Nanobody design against a gammaproteobacterial dCMP deaminase

Target, dCMP deaminase from Gammaproteobacteria: MSDTVYMEMAHSLAKLSKCVRLQVGCLLVKNGRVLSTGVNGTPSGYINCNEAEYEEHHPWSLRHEIHAELNAVIWAARLGTPIEGATAYVTHSPCDQCTKNLLAAGIARIVYDVQYDRNPQEELSQFCRENGVAIEQVSIDK

Starting nanobody, numbered sequentially along the chain: QVQLQESGGGLVQAGGSLRLSCAASGNTRSINSIGWYRQAPGKEREFVAAIGRYGKTKYADSVKGRFTISRDNAKNTVYLQMNSLKPEDTAVYYCASDFGDYWGQGTQVTVSS

Predicted starting complex, target first:
Amino acid sequence: MSDTVYMEMAHSLAKLSKCVRLQVGCLLVKNGRVLSTGVNGTPSGYINCNEAEYEEHHPWSLRHEIHAELNAVIWAARLGTPIEGATAYVTHSPCDQCTKNLLAAGIARIVYDVQYDRNPQEELSQFCRENGVAIEQVSIDK
Amino acid sequence: QVQLQESGGGLVQAGGSLRLSCAASGNTRSINSIGWYRQAPGKEREFVAAIGRYGKTKYADSVKGRFTISRDNAKNTVYLQMNSLKPEDTAVYYCASDFGDYWGQGTQVTVSS
Repeated sequence: MSDTVYMEMAHSLAKLSKCVRLQVGCLLVKNGRVLSTGVNGTPSGYINCNEAEYEEHHPWSLRHEIHAELNAVIWAARLGTPIEGATAYVTHSPCDQCTKNLLAAGIARIVYDVQYDRNPQEELSQFCRENGVAIEQVSIDK
Repeated sequence: QVQLQESGGGLVQAGGSLRLSCAASGNTRSINSIGWYRQAPGKEREFVAAIGRYGKTKYADSVKGRFTISRDNAKNTVYLQMNSLKPEDTAVYYCASDFGDYWGQGTQVTVSS
């Protein structure tokens, strides 16, 4: 019920991403409050993917863009907002690195809509479950 | 698995217009963006335009202002409206998902002078 609402909010947030290939949104939620948000993109004030040379977009994005999940964690850090125990709502399944970053940030539950590639690898998903962190898909229509 | 099918290619006089369509089927929820590439004989394939899941667009400089990409999510179809066509636009046009994950078979566009 509430998972669907927060996921819809994450998809709306994703529209702010400047990336043409993949627009991802992330919300960190605890006790019914959105503690932080993030979209994928370059750091604030830097050139973005829609402005950059396009021919090798994936390698460029690896060098220049920050994933939505990490941006959400970083913004919480910049503002001094505690996120221990929060649920992360991510529009797309997080990659292994983002999954580890969320775990290290104290996120207790990860919820995603769109299965992107094989993210995260099943071995890491099992590691999360063994350590009490849920990773769940909540599919929403369109 | 995703399948992409192009349509709408053909022969047109310089200054004319064509609209290409790319219909996606299969696991279409896994597609984040759809775009167009083109390849002329003896040349490398080049990027033309792309549109993301939420409507954000990117165009190659050579087509900016002349081509418009759009997306109908209900039909899982992306359109490329090509206006003010030039002989240099003659190529096989390929639809691709997520900047190259899946490719269509291509459709020929020929612009006569």

All structures and effects on binding described here were predicted by computer, not measured.

The first variant had glutamate in place of Phe99, a CDR3 residue that lay against the target's Val20 and Arg21. It was predicted to leave binding about the same and was not kept. Glu99 formed a salt bridge with Arg21, hydrogen-bonded to the backbone of target His57 and His58, and lost Val20. The polar gains may have been offset by the loss of hydrophobic contact.

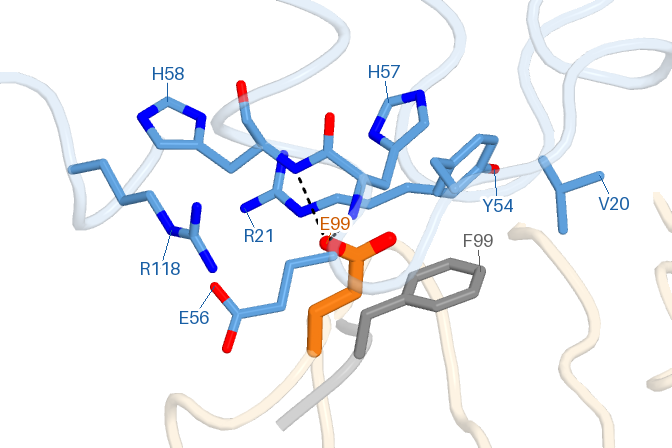
Glutamate in place of Phe99 near target Val20, Arg21, His57 and His58, with the old side chain gray, the new one orange and target residues blue. The close-ups each come from a single predicted structure, whose polar contacts are dashed; a bond that most other predictions lack is treated as absent in the text.

In CDR1, methionine was tried in place of Arg29, which made a salt bridge with target Asp113 and a hydrogen bond to the backbone of Ile140. The mutation was predicted to impair binding. The nanobody could not be placed reliably, so there were no new contacts to read, but uncharged methionine could not have kept the salt bridge.

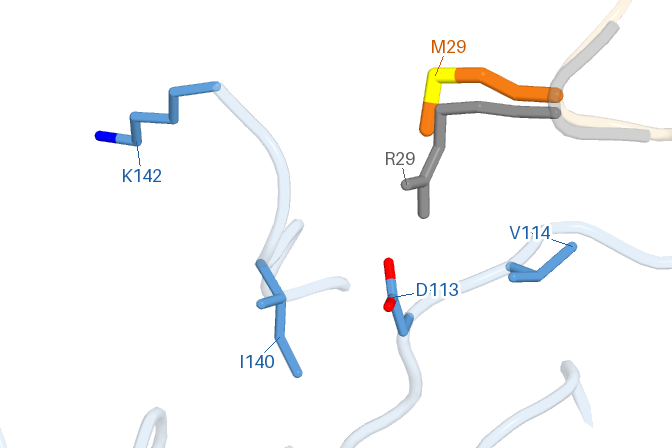
Methionine in place of Arg29, with target Asp113, Val114 and Ile140.

Serine in place of Lys58 shortened a CDR2 side chain that touched the target's Val20 and Tyr54 and hydrogen-bonded to the backbone of its Ala52. Predicted binding was essentially unchanged, and lysine stayed. Ser58 reached only Val20, which suggested that the lysine's other contacts added little.

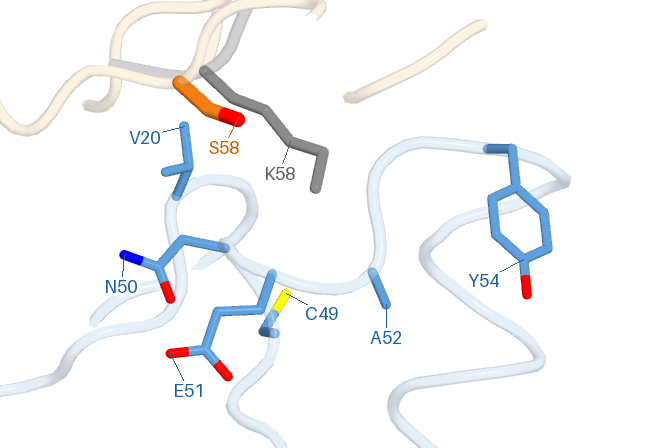
Serine in place of Lys58, with target Val20, Ala52 and Tyr54.

Asp98 in CDR3 hydrogen-bonded through its backbone to target Arg21. Asparagine in place of Asp98 was predicted to make little difference to binding and was not adopted. The backbone bond survived, while the nanobody's Asn32 gained contact with Arg21 and lost a hydrogen bond to target His92. With a side chain of similar shape, the negative charge appeared dispensable.

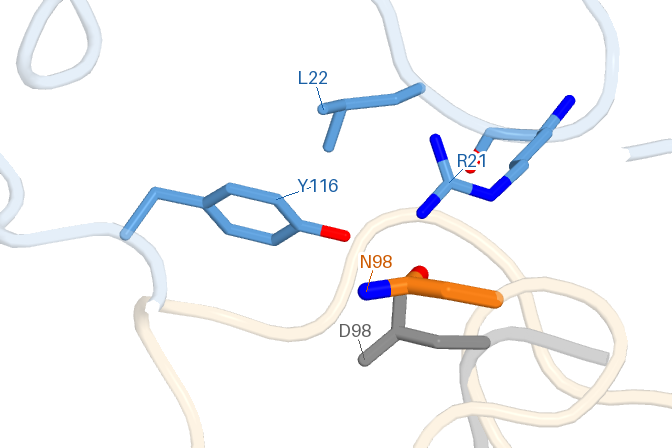
Asparagine in place of Asp98, with target Arg21, Leu22 and Tyr116.

Another variant put serine in place of the nanobody's Tyr54, a CDR2 residue that hydrogen-bonded to target His11 and rested against Ala14, Lys15 and Gln23. This was predicted to impair binding severely. No dependable model of the complex emerged. Serine retains a hydroxyl but lacks the ring's reach and surface, which were probably needed to cover the helix bearing His11 and Lys15.

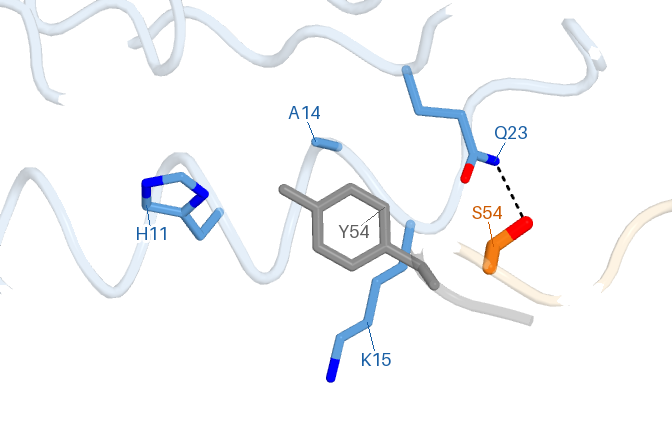
Serine in place of the nanobody's Tyr54, with target His11, Ala14, Lys15 and Gln23.

Leucine in place of Lys56 altered a CDR2 position lying along the target's Lys18, Val20 and Gln23. It was predicted to improve binding, and this variant became the working design. Leu56 kept Lys18 and Val20 and exchanged Gln23 for Asn50, which the nanobody's Lys58 now also touched; the nanobody's Tyr54 left target Ala14. A branched hydrocarbon probably suited Val20 and the aliphatic stem of Lys18, and removing a positive charge beside Lys18 may also have helped.

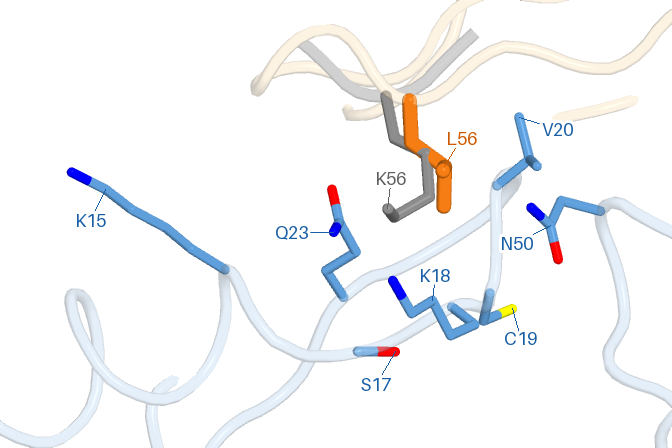
Leucine in place of Lys56, with target Lys18, Val20, Gln23 and Asn50.

On that background, methionine was tested in place of Asp98, which leaned on target Arg21 as well as bonding to it through the backbone. The model predicted impaired binding. Met98 still touched Arg21, but the hydrogen bond was gone and the nanobody sat differently, with Leu56 parted from target Asn50 and Phe99 from Val20. Since asparagine had been tolerated, methionine's length or nonpolar character was a likelier cause than the missing charge.

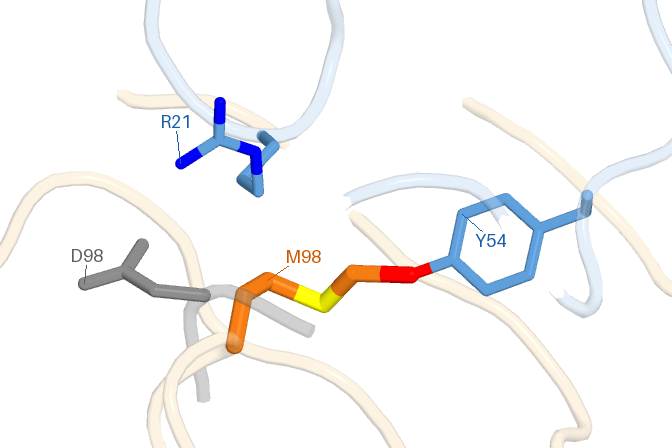
Methionine in place of Asp98, with the target's Arg21 and Tyr54.

Tyrosine in place of Phe99 added a hydroxyl to a ring that, in the working design, contacted target Val20, Arg21 and His57. Binding was predicted to be impaired. Tyr99 touched the same residues, and the nanobody's Tyr54 regained target Ala14, so the contacts did not explain the result.

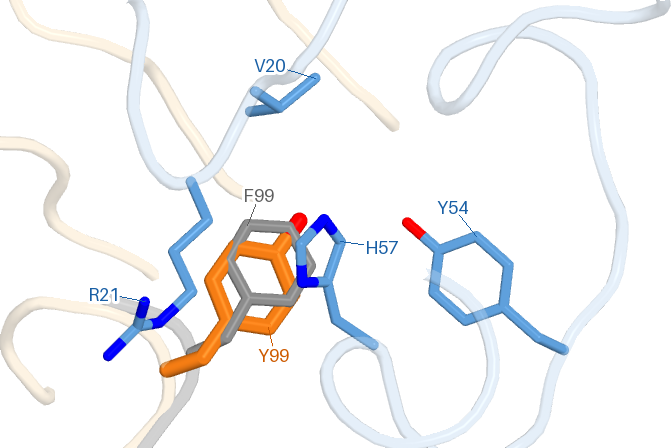
Tyrosine in place of Phe99, with target Val20, Arg21 and His57.

Gly52 in CDR2 only grazed target Val20. Serine in place of Gly52 was predicted to improve binding and was carried forward alongside Leu56. The serine hydrogen-bonded to target Gln23, although the nanobody's Ser33 lost its bond to the backbone of Arg21. A small polar side chain seemed to use space that glycine had left empty, giving the glutamine's amide a partner.

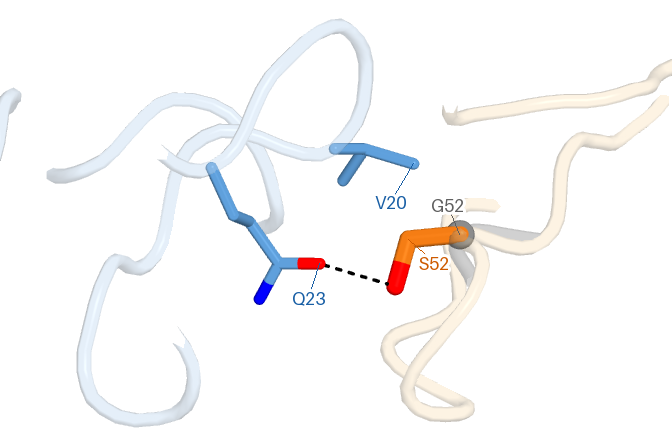
Serine in place of Gly52, with target Val20 and Gln23.

Next came tyrosine in place of Ser33, a CDR1 residue sitting against target Arg21. The mutation was predicted to impair binding greatly. It yielded no trustworthy binding arrangement. Serine had been close to the target loop around Arg21, and there was probably no room for an aromatic ring.

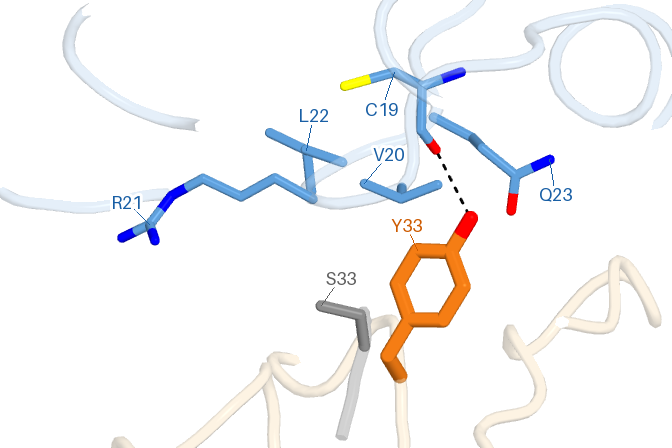
Tyrosine in place of Ser33, with the target loop from Cys19 to Gln23.

Leucine in place of Phe99 put a smaller, aliphatic side chain where the ring still met target Val20, Arg21 and His57. The prediction was improved binding, and Leu99 joined Ser52 and Leu56 in the working design. It kept Arg21 and His57 but gave up Val20. Elsewhere, the nanobody's Ser33 gained a hydrogen bond to the backbone of Val20, and Leu56 reached target Cys19. A compact hydrophobic residue may have let the target loop settle more closely than either ring allowed, without the cost of partly burying a charge as with glutamate.

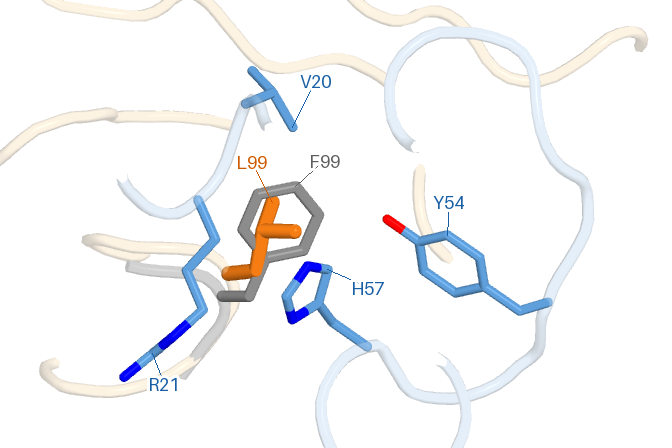
Leucine in place of Phe99, with target Val20, Arg21 and His57.

Histidine was then tried in place of Arg29, whose salt bridge to target Asp113 had persisted. This variant was predicted to impair binding. His29 lay against target Val114 instead. The nanobody's Asn32 swapped Arg21 for a hydrogen bond to His92, Ser33 lost its bond to Val20, and Leu56 left Asn50. Together with the methionine result, this suggested that reaching Asp113 took a long, positively charged side chain.

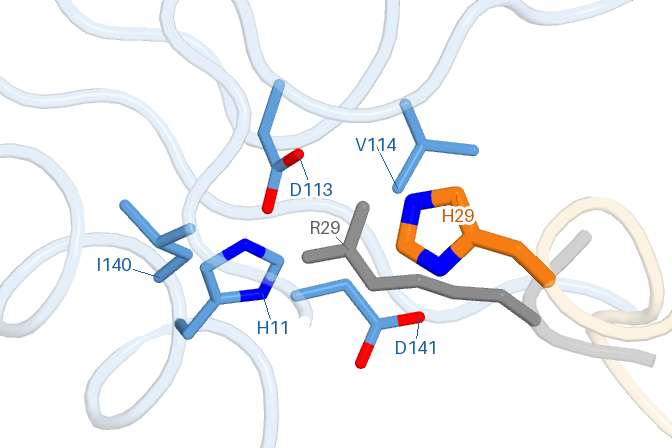
Histidine in place of Arg29, with target Asp113, Val114 and Ile140.

Glutamate in place of Asp101 lengthened a CDR3 side chain that formed a salt bridge with target Arg21. The mutation was predicted to impair binding. Glu101 made no consistent contact with the target, and the nanobody's Asn32 and Asp98 lost their respective contact and backbone bond with Arg21. Ser33 also lost its bond to target Val20. With the charge unchanged, the extra methylene had probably moved the carboxylate out of position.

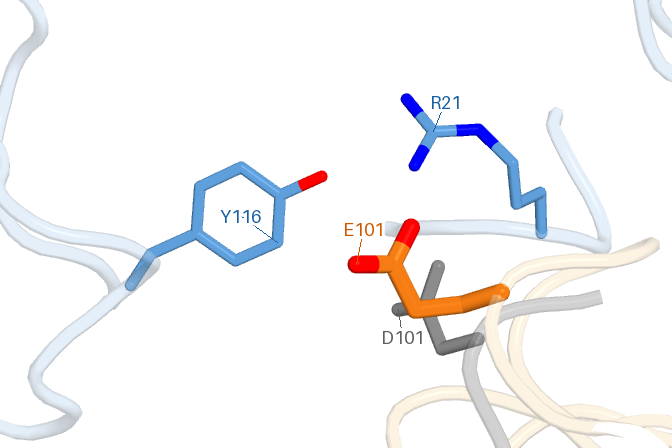
Glutamate in place of Asp101, with target Arg21 and Tyr116.

Arginine in place of Asp98 reversed the charge of a residue that still lay against target Arg21 and bonded to it through the backbone. A large impairment of binding was predicted. Arg98 left Arg21 for the target's Tyr54, and the nanobody changed position, losing the Ser33 bond to target Val20 and the Leu56 contact with Cys19. Length may have hurt, as with methionine, with repulsion from Arg21 plausibly adding to the damage.

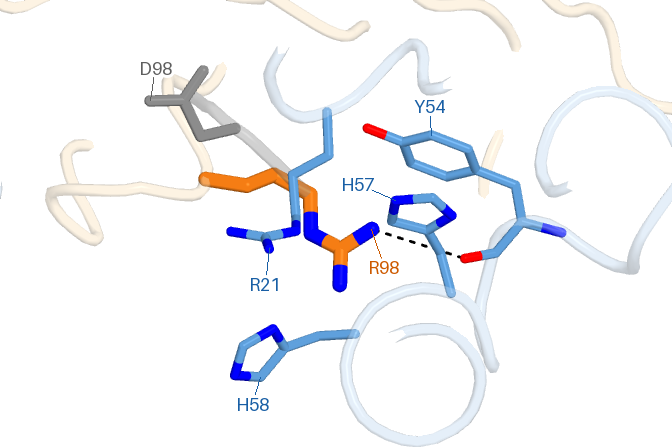
Arginine in place of Asp98, with the target's Arg21, Tyr54 and His57.

Serine was also tested in place of Leu56, which by then nestled among target Lys18, Cys19, Val20 and Asn50. It was predicted to impair binding sharply. Ser56 touched only Lys18, hydrogen-bonding to its backbone. That bond apparently could not replace the lost nonpolar surface, suggesting that leucine had contributed more than the removal of lysine's charge.

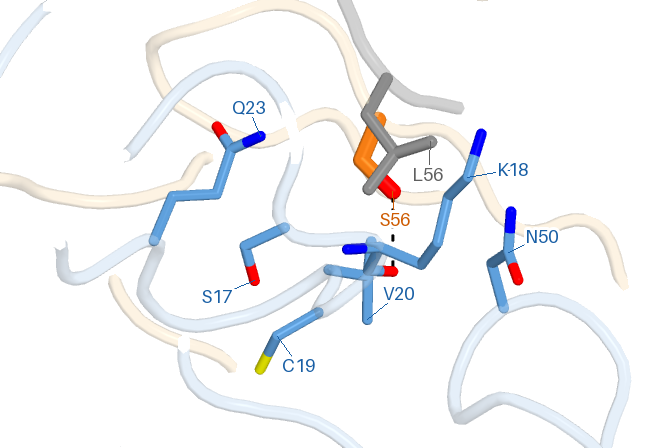
Serine in place of Leu56, with target Lys18, Cys19, Val20 and Asn50.

The best design overall had serine in place of Gly52, leucine in place of Lys56 and leucine in place of Phe99. It was predicted to bind far better than the starting nanobody, though confidence in its modelled interface was only moderate.

Final nanobody: QVQLQESGGGLVQAGGSLRLSCAASGNTRSINSIGWYRQAPGKEREFVAAISRYGLTKYADSVKGRFTISRDNAKNTVYLQMNSLKPEDTAVYYCASDLGDYWGQGTQVTVSS

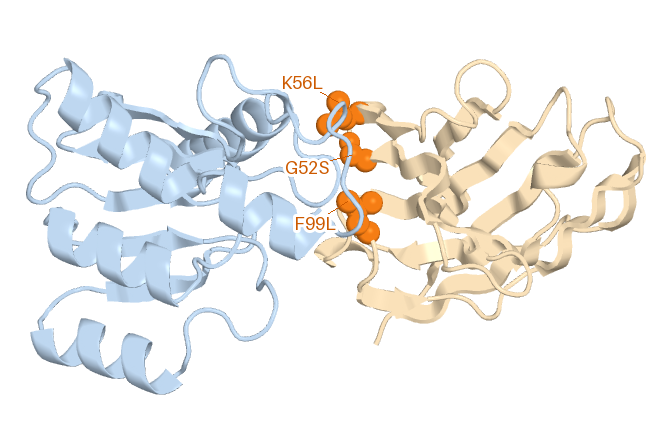
The whole final complex, with the target pale blue, the nanobody pale orange and the side chains that differ from the start as orange spheres.

The predictions favored a binder fitted closely around the target loop from Lys18 to Gln23. They preferred leucine at nanobody position 56, against Lys18, Cys19, Val20 and Asn50, and at 99, against Arg21 and His57. Small polar residues suited the positions next to that loop, with Ser33 bonding to the backbone of Val20 and Ser52 to Gln23. Beside target Arg21, the predictions favored aspartate at 101 for the salt bridge and a short polar residue at 98, either aspartate or asparagine. They also favored keeping the nanobody's Tyr54 against target Lys15 and Gln23, and its Arg29 paired with Asp113. Position 58 tolerated serine as well as lysine.

The changes they disfavored were shrinking nanobody position 54 or 56 to serine, putting tyrosine at 33 or 99, placing a long side chain at 98, especially a positive one, lengthening Asp101, and giving up the charge at 29. New polar contacts alone did not ensure better predicted binding, and side chain size and shape appeared to matter at least as much.